# Refining a nanobody against an ArsR family regulator

The target was a bacterial transcriptional regulator of the ArsR family.

Target sequence: MAHLDRVFHSLSDGTRRAIIAQLACGPASISDLAQRHHMALPSFMKHIRVLEESEIVVSRKTGRVRMCELRPDALTAAQGWLEQERRIWETRLNQLDAFVETLAAKENTRGHK

Starting nanobody, numbered sequentially along the chain: EVQLVESGGGLVQAGGSLRLSCAASGFTFPIELMTWYRQAPGKEREWVAAILYDGITNYADSVKGRFTISRDNSKNTVYLQMNSLKPEDTAVYYCNVEEEDDDGNVYEYWGQGTQVTVSS

In silico complex, binder last:
Amino acid sequence: MAHLDRVFHSLSDGTRRAIIAQLACGPASISDLAQRHHMALPSFMKHIRVLEESEIVVSRKTGRVRMCELRPDALTAAQGWLEQERRIWETRLNQLDAFVETLAAKENTRGHK
Amino acid sequence: EVQLVESGGGLVQAGGSLRLSCAASGFTFPIELMTWYRQAPGKEREWVAAILYDGITNYADSVKGRFTISRDNSKNTVYLQMNSLKPEDTAVYYCNVEEEDDDGNVYEYWGQGTQVTVSS
């Protein structure tokens, strides 16, 4: 639960979602990522740390350059939770739909003229 | 314990130049981020420029093109070259560093500040 909470917290911010979208196209340096965002480096680095703490992003130093990339399974817990809730909701709507159609069919046959 | 010593402030005529230095000592881990802030009397502290360990920099719009931040990682020292100074640059300038330990915890440290005064 703490991990799932951190993932959703990370996703609740537009800057962090934009960083994720950039990294979906491939690994990128801090410099590449920061250039797309008009904000102070300290503020930008806090966003990166939130993404690292939630395990959505991992960074590595290669020489002097710090490269970021998405973890391959970063959103699995959030996806799983959303998918489970969606399946439950769809099942209940399909059951309701079938019941309502049964009632409408019965009403039509009785309403003969 | 990390200690920060700023220097290089002073009084300068508009259009002049100053170079600030901030020497960091007493830290255990590499200093990833070094930043200059400034605070004019009666105003909130504002960000000026920042530099990462790998040399990546960015600047506040108000100083872009006039100020240059640099660092010497072997001396753990950050510099701010301030050219074409204006009276509105008058402020106490503060050095800020962020130390990141092996567990990823970040510790922030502030210098005492150095006064920059730009007269018209």
């Amino acid at each position: 639960m703490a991990h799932l909470d951190r993932v959703f917290h990370s996703l609740s911010d537009g800057t962090r979602r934009a960083i994720i979208a950039q990294l979906a196209c491939g690994p990128a340096s801090i410099s590449d990522l920061a250039q797309r965002h008009h904000m102070a480096l300290p503020s930008f680095m806090k966003h990166i740390r939130v993404l690292e703490e939630s395990e959505i992003v991992v960074s590595r130093k290669t020489g002097r350059v710090r490269m970021c990339e998405l973890r391959p399974d970063a959103l699995t817990a959030a996806q799983g939770w959303l998918e489970q809730e969606r399946r439950i909701w769809e099942t209940r709507l399909n059951q309701l739909d079938a019941f309502v159609e049964t009632l409408a069919a019965k009403e039509n046959t009785r309403g003969h003229k | 314990e990390v200690q920060l010593v700023e220097s290089g402030g002073g009084l300068v005529q508009a259009g002049g130049s100053l170079r600030l230095s901030c020497a960091a000592s007493g830290f255990t881990f590499p200093i990833e981020l070094m930043t200059w802030y400034r605070q004019a009397p009666g105003k909130e502290r504002e960000w000026v420029a920042a530099i990462l360990y790998d040399g990546i920099t960015n600047y506040a719009d108000s100083v872009k093109g006039r100020f240059t931040i640099s660092r010497d990682n072997s001396k753990n020292t950050v510099y701010l070259q301030m050219n074409s100074l204006k009276p509105e640059d008058t402020a106490v300038y503060y050095c800020n560093v962020e130390e990141e330990d092996d567990d990823g915890n970040v510790y922030e440290y502030w210098g005492q500040g150095t006064q920059v005064t730009v007269s018209s």

All structures and binding effects here were predicted from modelled interfaces, and none were measured.

## Trial 1: L33F+D54L

The nanobody's L33, in CDR1, rested against target L41 and P42, while D54 in CDR2 only grazed target R64. Following L33F+D54L, the complex showed severely impaired predicted binding, so the starting design remained the current lead. The variant could not be placed reliably on the target. Crowding by the phenyl ring or loss of the aspartate's charge might have been responsible.

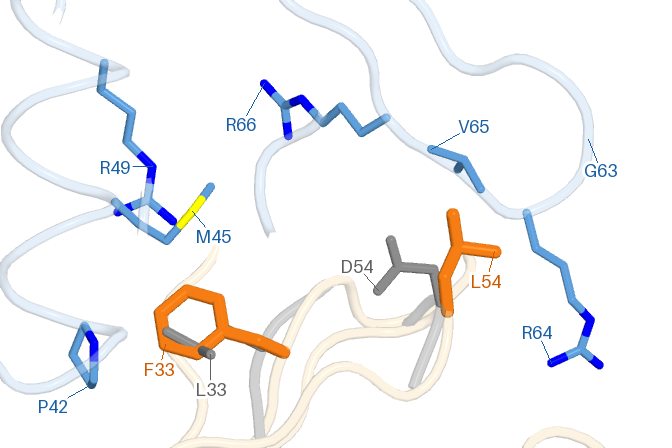
L33F+D54L overlaid on the earlier pose near target P42, M45 and R64, with old side chains gray, new ones orange and target residues blue. Throughout, dashed lines are the polar contacts of just the one model drawn; the discussion ignores those that don't recur across predictions.

## Trial 2: A50Y+I56W

In CDR2, A50 sat against target L41 and P42, and I56 lay against target S31. In the A50Y+I56W variant, predicted recognition of the target was far poorer, and the pair was dropped. No dependable binding mode emerged. Both swaps added a large aromatic group where the surfaces already met, so a lack of room was a plausible cause.

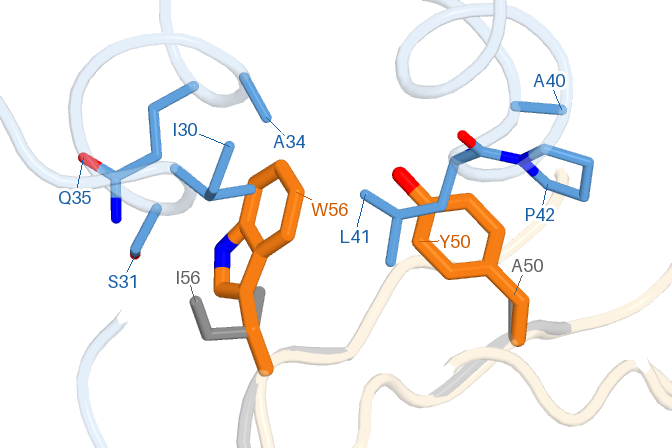
A50Y+I56W laid onto the earlier pose, beside target S31, L41 and P42.

## Trial 3: L52Q

L52, also in CDR2, made a hydrophobic contact with target L41. L52Q made for a much worse binder in the prediction and was not kept. The model no longer settled on a convincing complex. Glutamine's polar amide probably suited the greasy side chain of L41 poorly, and this swap alone was enough to do the damage.

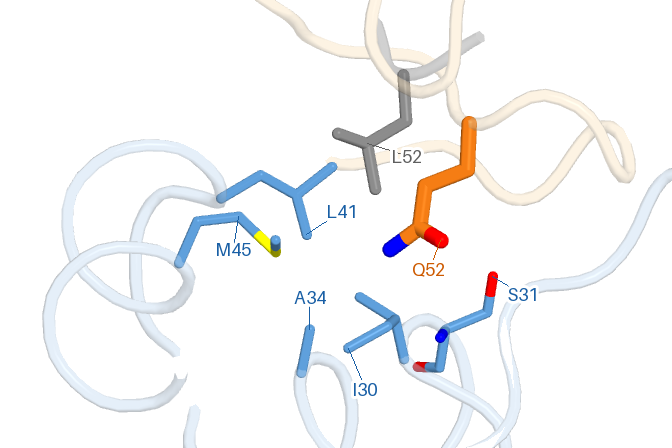
L52Q with target I30, L41 and M45 nearby.

## Trial 4: E32V

E32 in CDR1 formed a salt bridge with target K61. Following E32V, computed binding was essentially unchanged, and the current lead stayed in place. The valine had no consistent contact with the target. The salt bridge had apparently contributed little, as is common when charged partners are also well served by water.

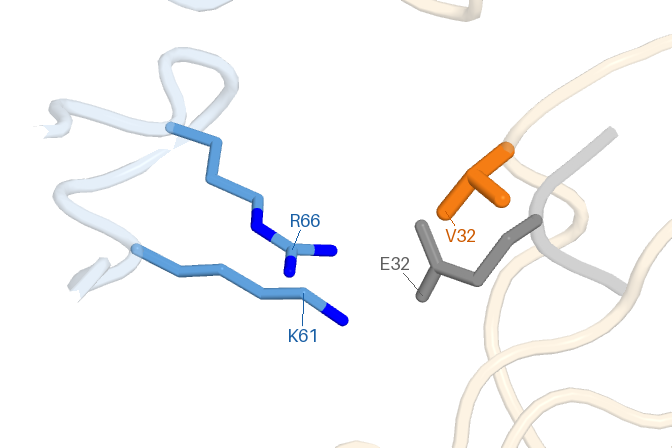
E32V alongside target K61 and R66.

## Trial 5: A50S+Y53E

A50 touched target L41 and P42, while Y53 in CDR2 just brushed target R64. In the A50S+Y53E variant, predicted recognition was better, and it became the current lead.

S50 kept the contact with L41, though not with P42. E53 lay against R64 and formed a salt bridge with target K61, while the nanobody's E32 switched from K61 to target R66. An extra acid plausibly suited this basic patch, letting both K61 and R66 find a partner, but neither swap was tested alone.

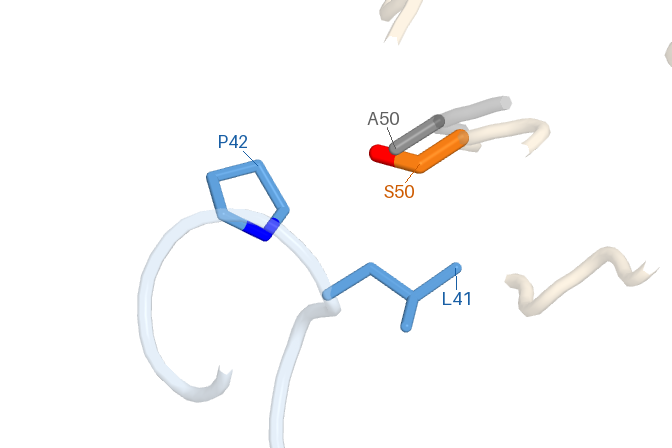
The A50S swap beside target L41 and P42.

## Trial 6: P30E+D54W

P30 in CDR1 was at the edge of contact with target K61. In the current lead, D54 hydrogen-bonded to target S31 and lay against R64 and V65. P30E+D54W made for a worse predicted binder and was discarded.

E30 still only skimmed K61. W54 spread over target K61, R64 and R66 without the bond to S31, and the nanobody's E53 lost its packing against R64. A large ring seemed a poor trade for a well-placed polar group, although P30E may have contributed.

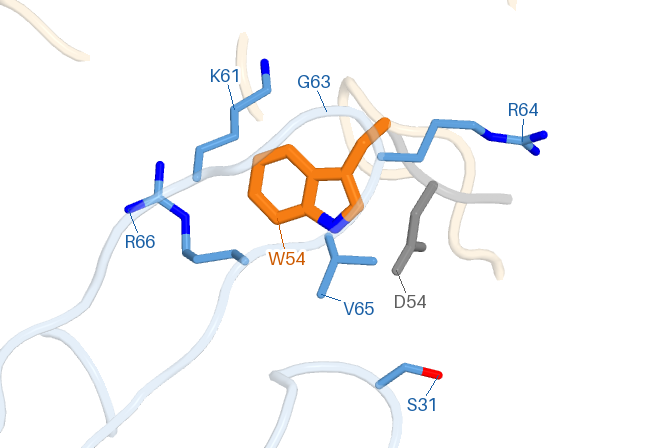
The D54W swap among target S31, K61, R64, V65 and R66.

## Trial 7: E100D

E100 in CDR3 formed a salt bridge with target R66 but also sat near the like-charged target E52. Following E100D, modelled binding was about the same, so E100 stayed. The shorter aspartate retained the bridge and was no longer close to E52. Easing that repulsion evidently offered little by itself.

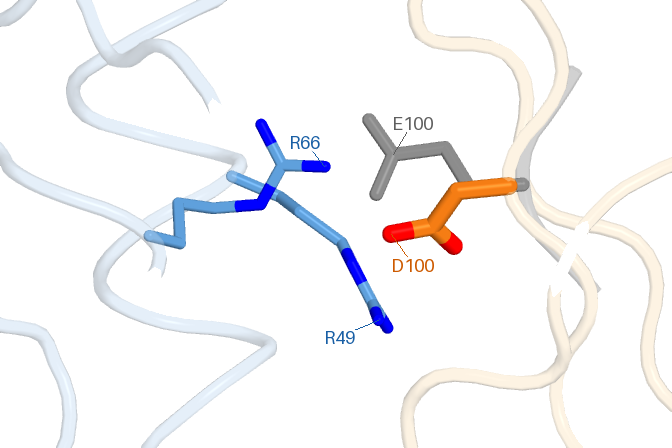
E100D next to target R49 and R66.

## Trial 8: P30V+D54G

P30 lightly touched target K61, and D54 engaged target S31, R64 and V65. In the P30V+D54G variant, recognition was predicted to be poorer, and the current lead held.

V30 made no lasting contact, and G54 only grazed R64. The nanobody's E32 picked up a salt bridge to K61, but E53 again stopped packing against R64. Both this trial and trial 6 gave up the hydrogen bond to S31, which suggested that D54 mattered, though both also removed the proline.

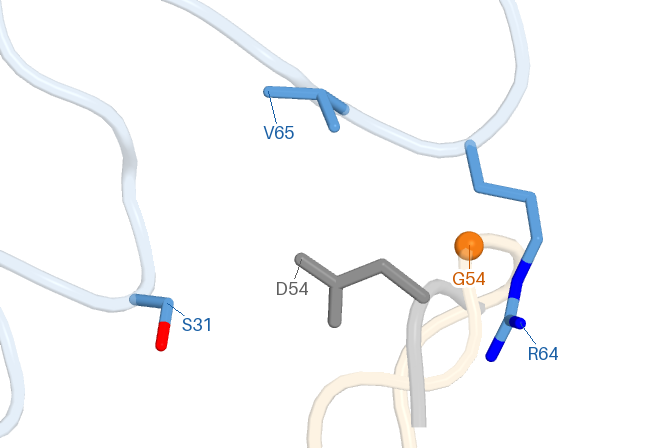
The D54G swap facing target S31, R64 and V65.

## Trial 9: L33F

L33 still rested on target L41 and P42. On its own, L33F made for a far worse binder in the model and was rejected.

F33 kept both contacts and added target M45, while the nanobody's L52 gained a contact with target S31. These contacts did not explain the drop. The rigid ring may have fitted awkwardly against the helix, a reminder that touching more of a target need not mean fitting it better.

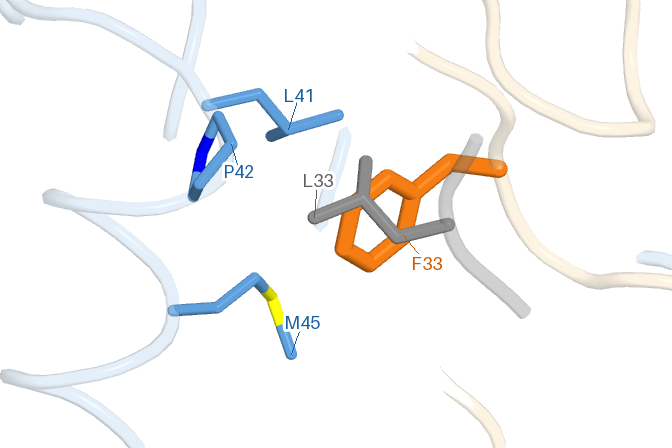
L33F against target L41, P42 and M45.

## Trial 10: S50N+I56M

S50 contacted target L41, and I56 contacted target S31. Following S50N+I56M, the complex showed greatly impaired computed binding, and neither swap was kept. Its arrangement was too uncertain to read contacts from. As in trial 2, position 50 had grown, hinting that only small residues fitted there, but both trials also changed position 56.

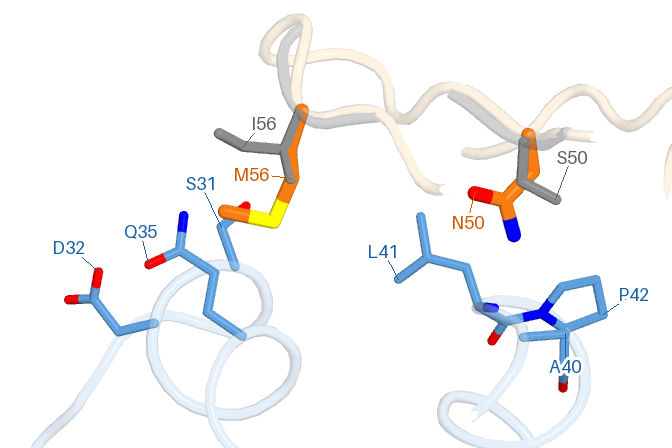
S50N+I56M superimposed on the earlier pose, near target S31, Q35, L41 and P42.

## Trial 11: L33I+L52F

Both nanobody leucines leaned on target L41, with L33 also touching P42. In the L33I+L52F variant, modelled recognition was much poorer, leaving the current lead as it was. No trustworthy complex was obtained. Both replacements were hydrophobic, so shape was the likelier problem: isoleucine branches closer to the backbone, and phenylalanine is larger and flatter.

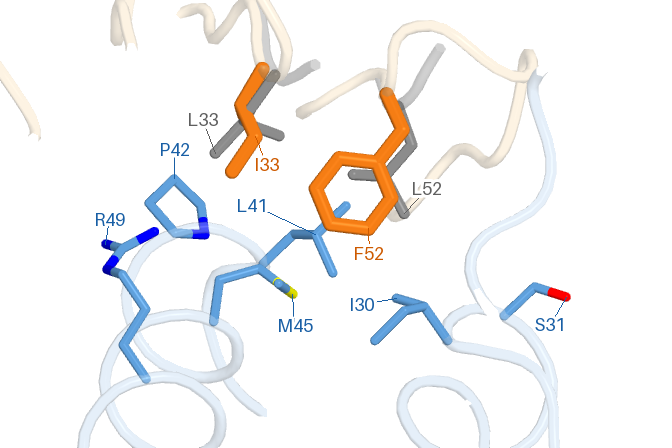
L33I+L52F around target I30, L41, P42 and M45.

## Trial 12: L52Y+D54V

L52 sat against target L41, while D54 bonded to target S31 and touched R64 and V65. L52Y+D54V made for a far worse predicted binder and was set aside. The nanobody found no well-defined position. Tyrosine may have been too bulky beside L41, and valine's side chain could not accept a hydrogen bond from S31, so either swap could have hurt.

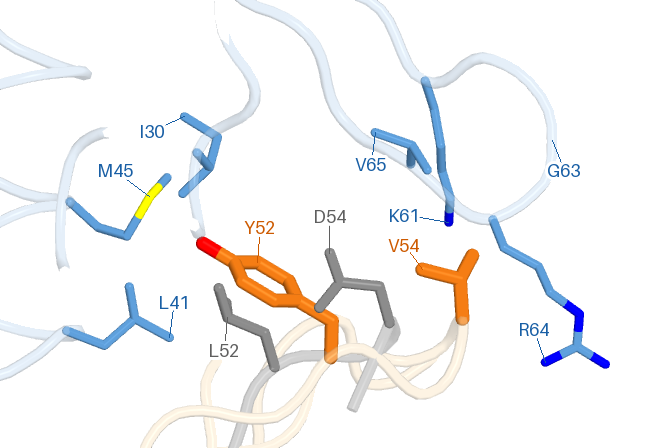
L52Y+D54V with target L41, M45, R64 and V65.

## Trial 13: E98Y

E98 in CDR3 formed a salt bridge with target R49. Following E98Y, predicted binding was sharply impaired, so the glutamate was retained. The model gave no reliable placement. Unlike the bridge removed in trial 4, this one may have been important, although the tyrosine's bulk could also have caused the loss.

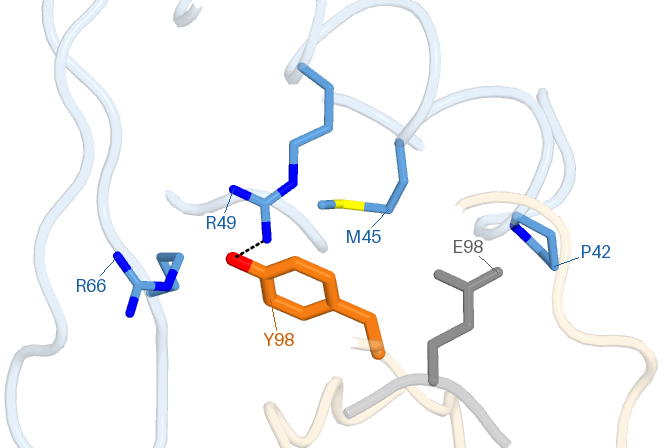
E98Y near target P42, M45, R49 and R66.

## Trial 14: E32V+L33Y

E32 now lay against target R66 and formed a salt bridge with it, while L33 touched target L41 and P42. In the E32V+L33Y variant, computed recognition was far poorer, and the pair was dropped. The bound arrangement was left unresolved.

An aromatic residue at 33 was the likelier culprit, given trial 9. However, E32 had changed partners since trial 4, so its removal could no longer be assumed harmless.

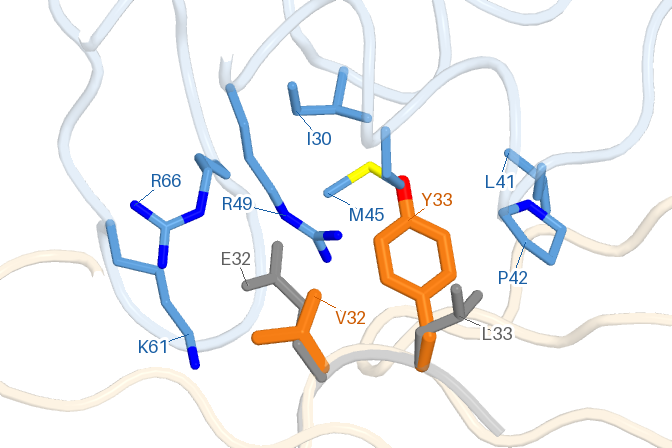
E32V+L33Y placed on the earlier pose, by target L41, P42, K61 and R66.

## Trial 15: I56N

I56 rested against target S31. I56N made for a better binder in the prediction and became the current lead. N56 touched the same serine, with no new hydrogen bond apparent, so the contacts alone did not account for the gain. A compact polar amide may simply have suited the serine's surroundings better than a hydrophobic side chain.

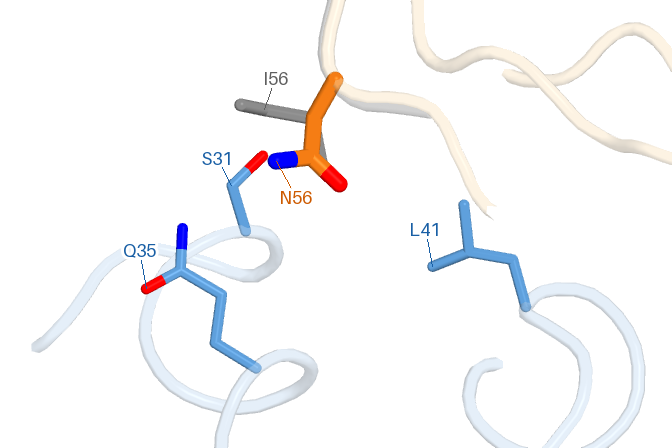
I56N beside target S31, Q35 and L41.

## Trial 16: P30N+N58I

P30 made glancing contact with target K61. N58 in CDR2 hydrogen-bonded to the backbone of target M39 and touched L41. Following P30N+N58I, modelled binding was impaired, and the current lead stood.

N30 remained peripheral, while I58 touched target A34 and L41 but could not make the backbone bond. The nanobody's D54 also lost its bond to target S31, although L52 and D54 gained packing against target I30 and V65, respectively. The added packing apparently failed to repay the lost hydrogen bonds, though losing the proline may also have counted.

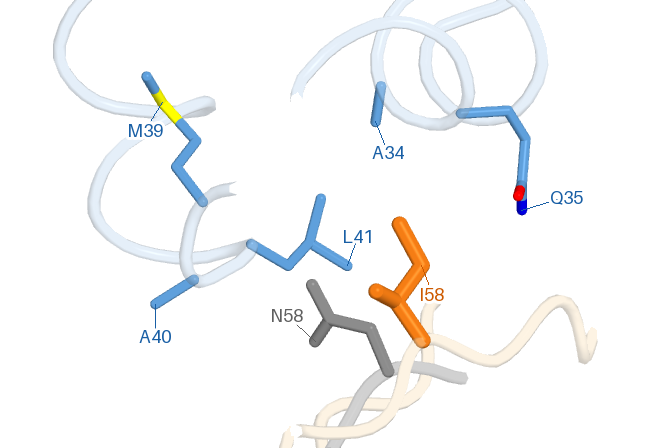
The N58I swap near target A34, M39 and L41.

## Trial 17: E100R

E100 formed a salt bridge with target R66. In the E100R variant, predicted recognition was better, and it became the current lead.

R100 formed a salt bridge with target E52, hydrogen-bonded to target S59 and lay against R66 despite their like charges. The nanobody's E32 stopped packing against R66 but kept its salt bridge there. E32 and L52 both gained contact with target M45, and D54 with V65. Where aspartate had merely avoided E52, the long, positive arginine made it a partner, which probably outweighed the repulsion from R66.

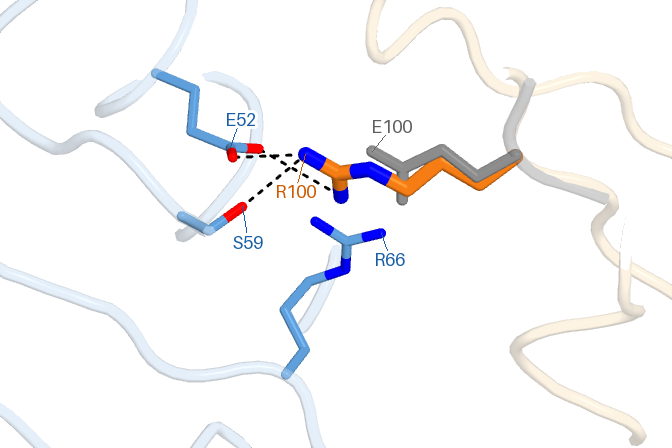
E100R among target E52, S59 and R66.

## The final design

The best design carried A50S+Y53E+I56N+E100R. It was predicted to bind far better than the starting nanobody, with a confidently modelled interface.

Final sequence: EVQLVESGGGLVQAGGSLRLSCAASGFTFPIELMTWYRQAPGKEREWVASILEDGNTNYADSVKGRFTISRDNSKNTVYLQMNSLKPEDTAVYYCNVEERDDDGNVYEYWGQGTQVTVSS

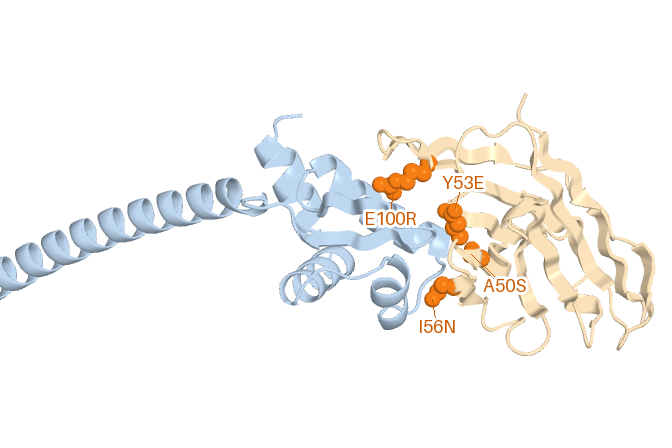
The whole final complex, with the target pale blue, the nanobody pale orange and side chains that differ from the start as orange spheres.

## What this target wants from a binder

The predictions favored a close fit around the hydrophobic helical patch of target L41, P42 and M45. The nanobody covered it with L33, T35, W47, S50 and L52. Leucine was preferred at 33 and 52, as every variant replacing either fared far worse. Small residues, alanine or serine, appeared to suit position 50.

Around that patch, the predictions favored well-placed polar groups. Asparagine beat isoleucine at 56, beside target S31. D54 bonded to that serine and N58 to the target backbone at M39 and L41, and both looked worth keeping, although they were only replaced alongside other swaps.

The favored charges followed the local surface: nanobody E98 faced target R49, E53 faced K61 and R64, and E32 faced R66, while arginine at 100 reached target E52 and S59. The predictions argued against aromatic bulk near L41 and P42, a polar residue at 52, loss of E98, and trading hydrogen bonds for extra hydrophobic contact.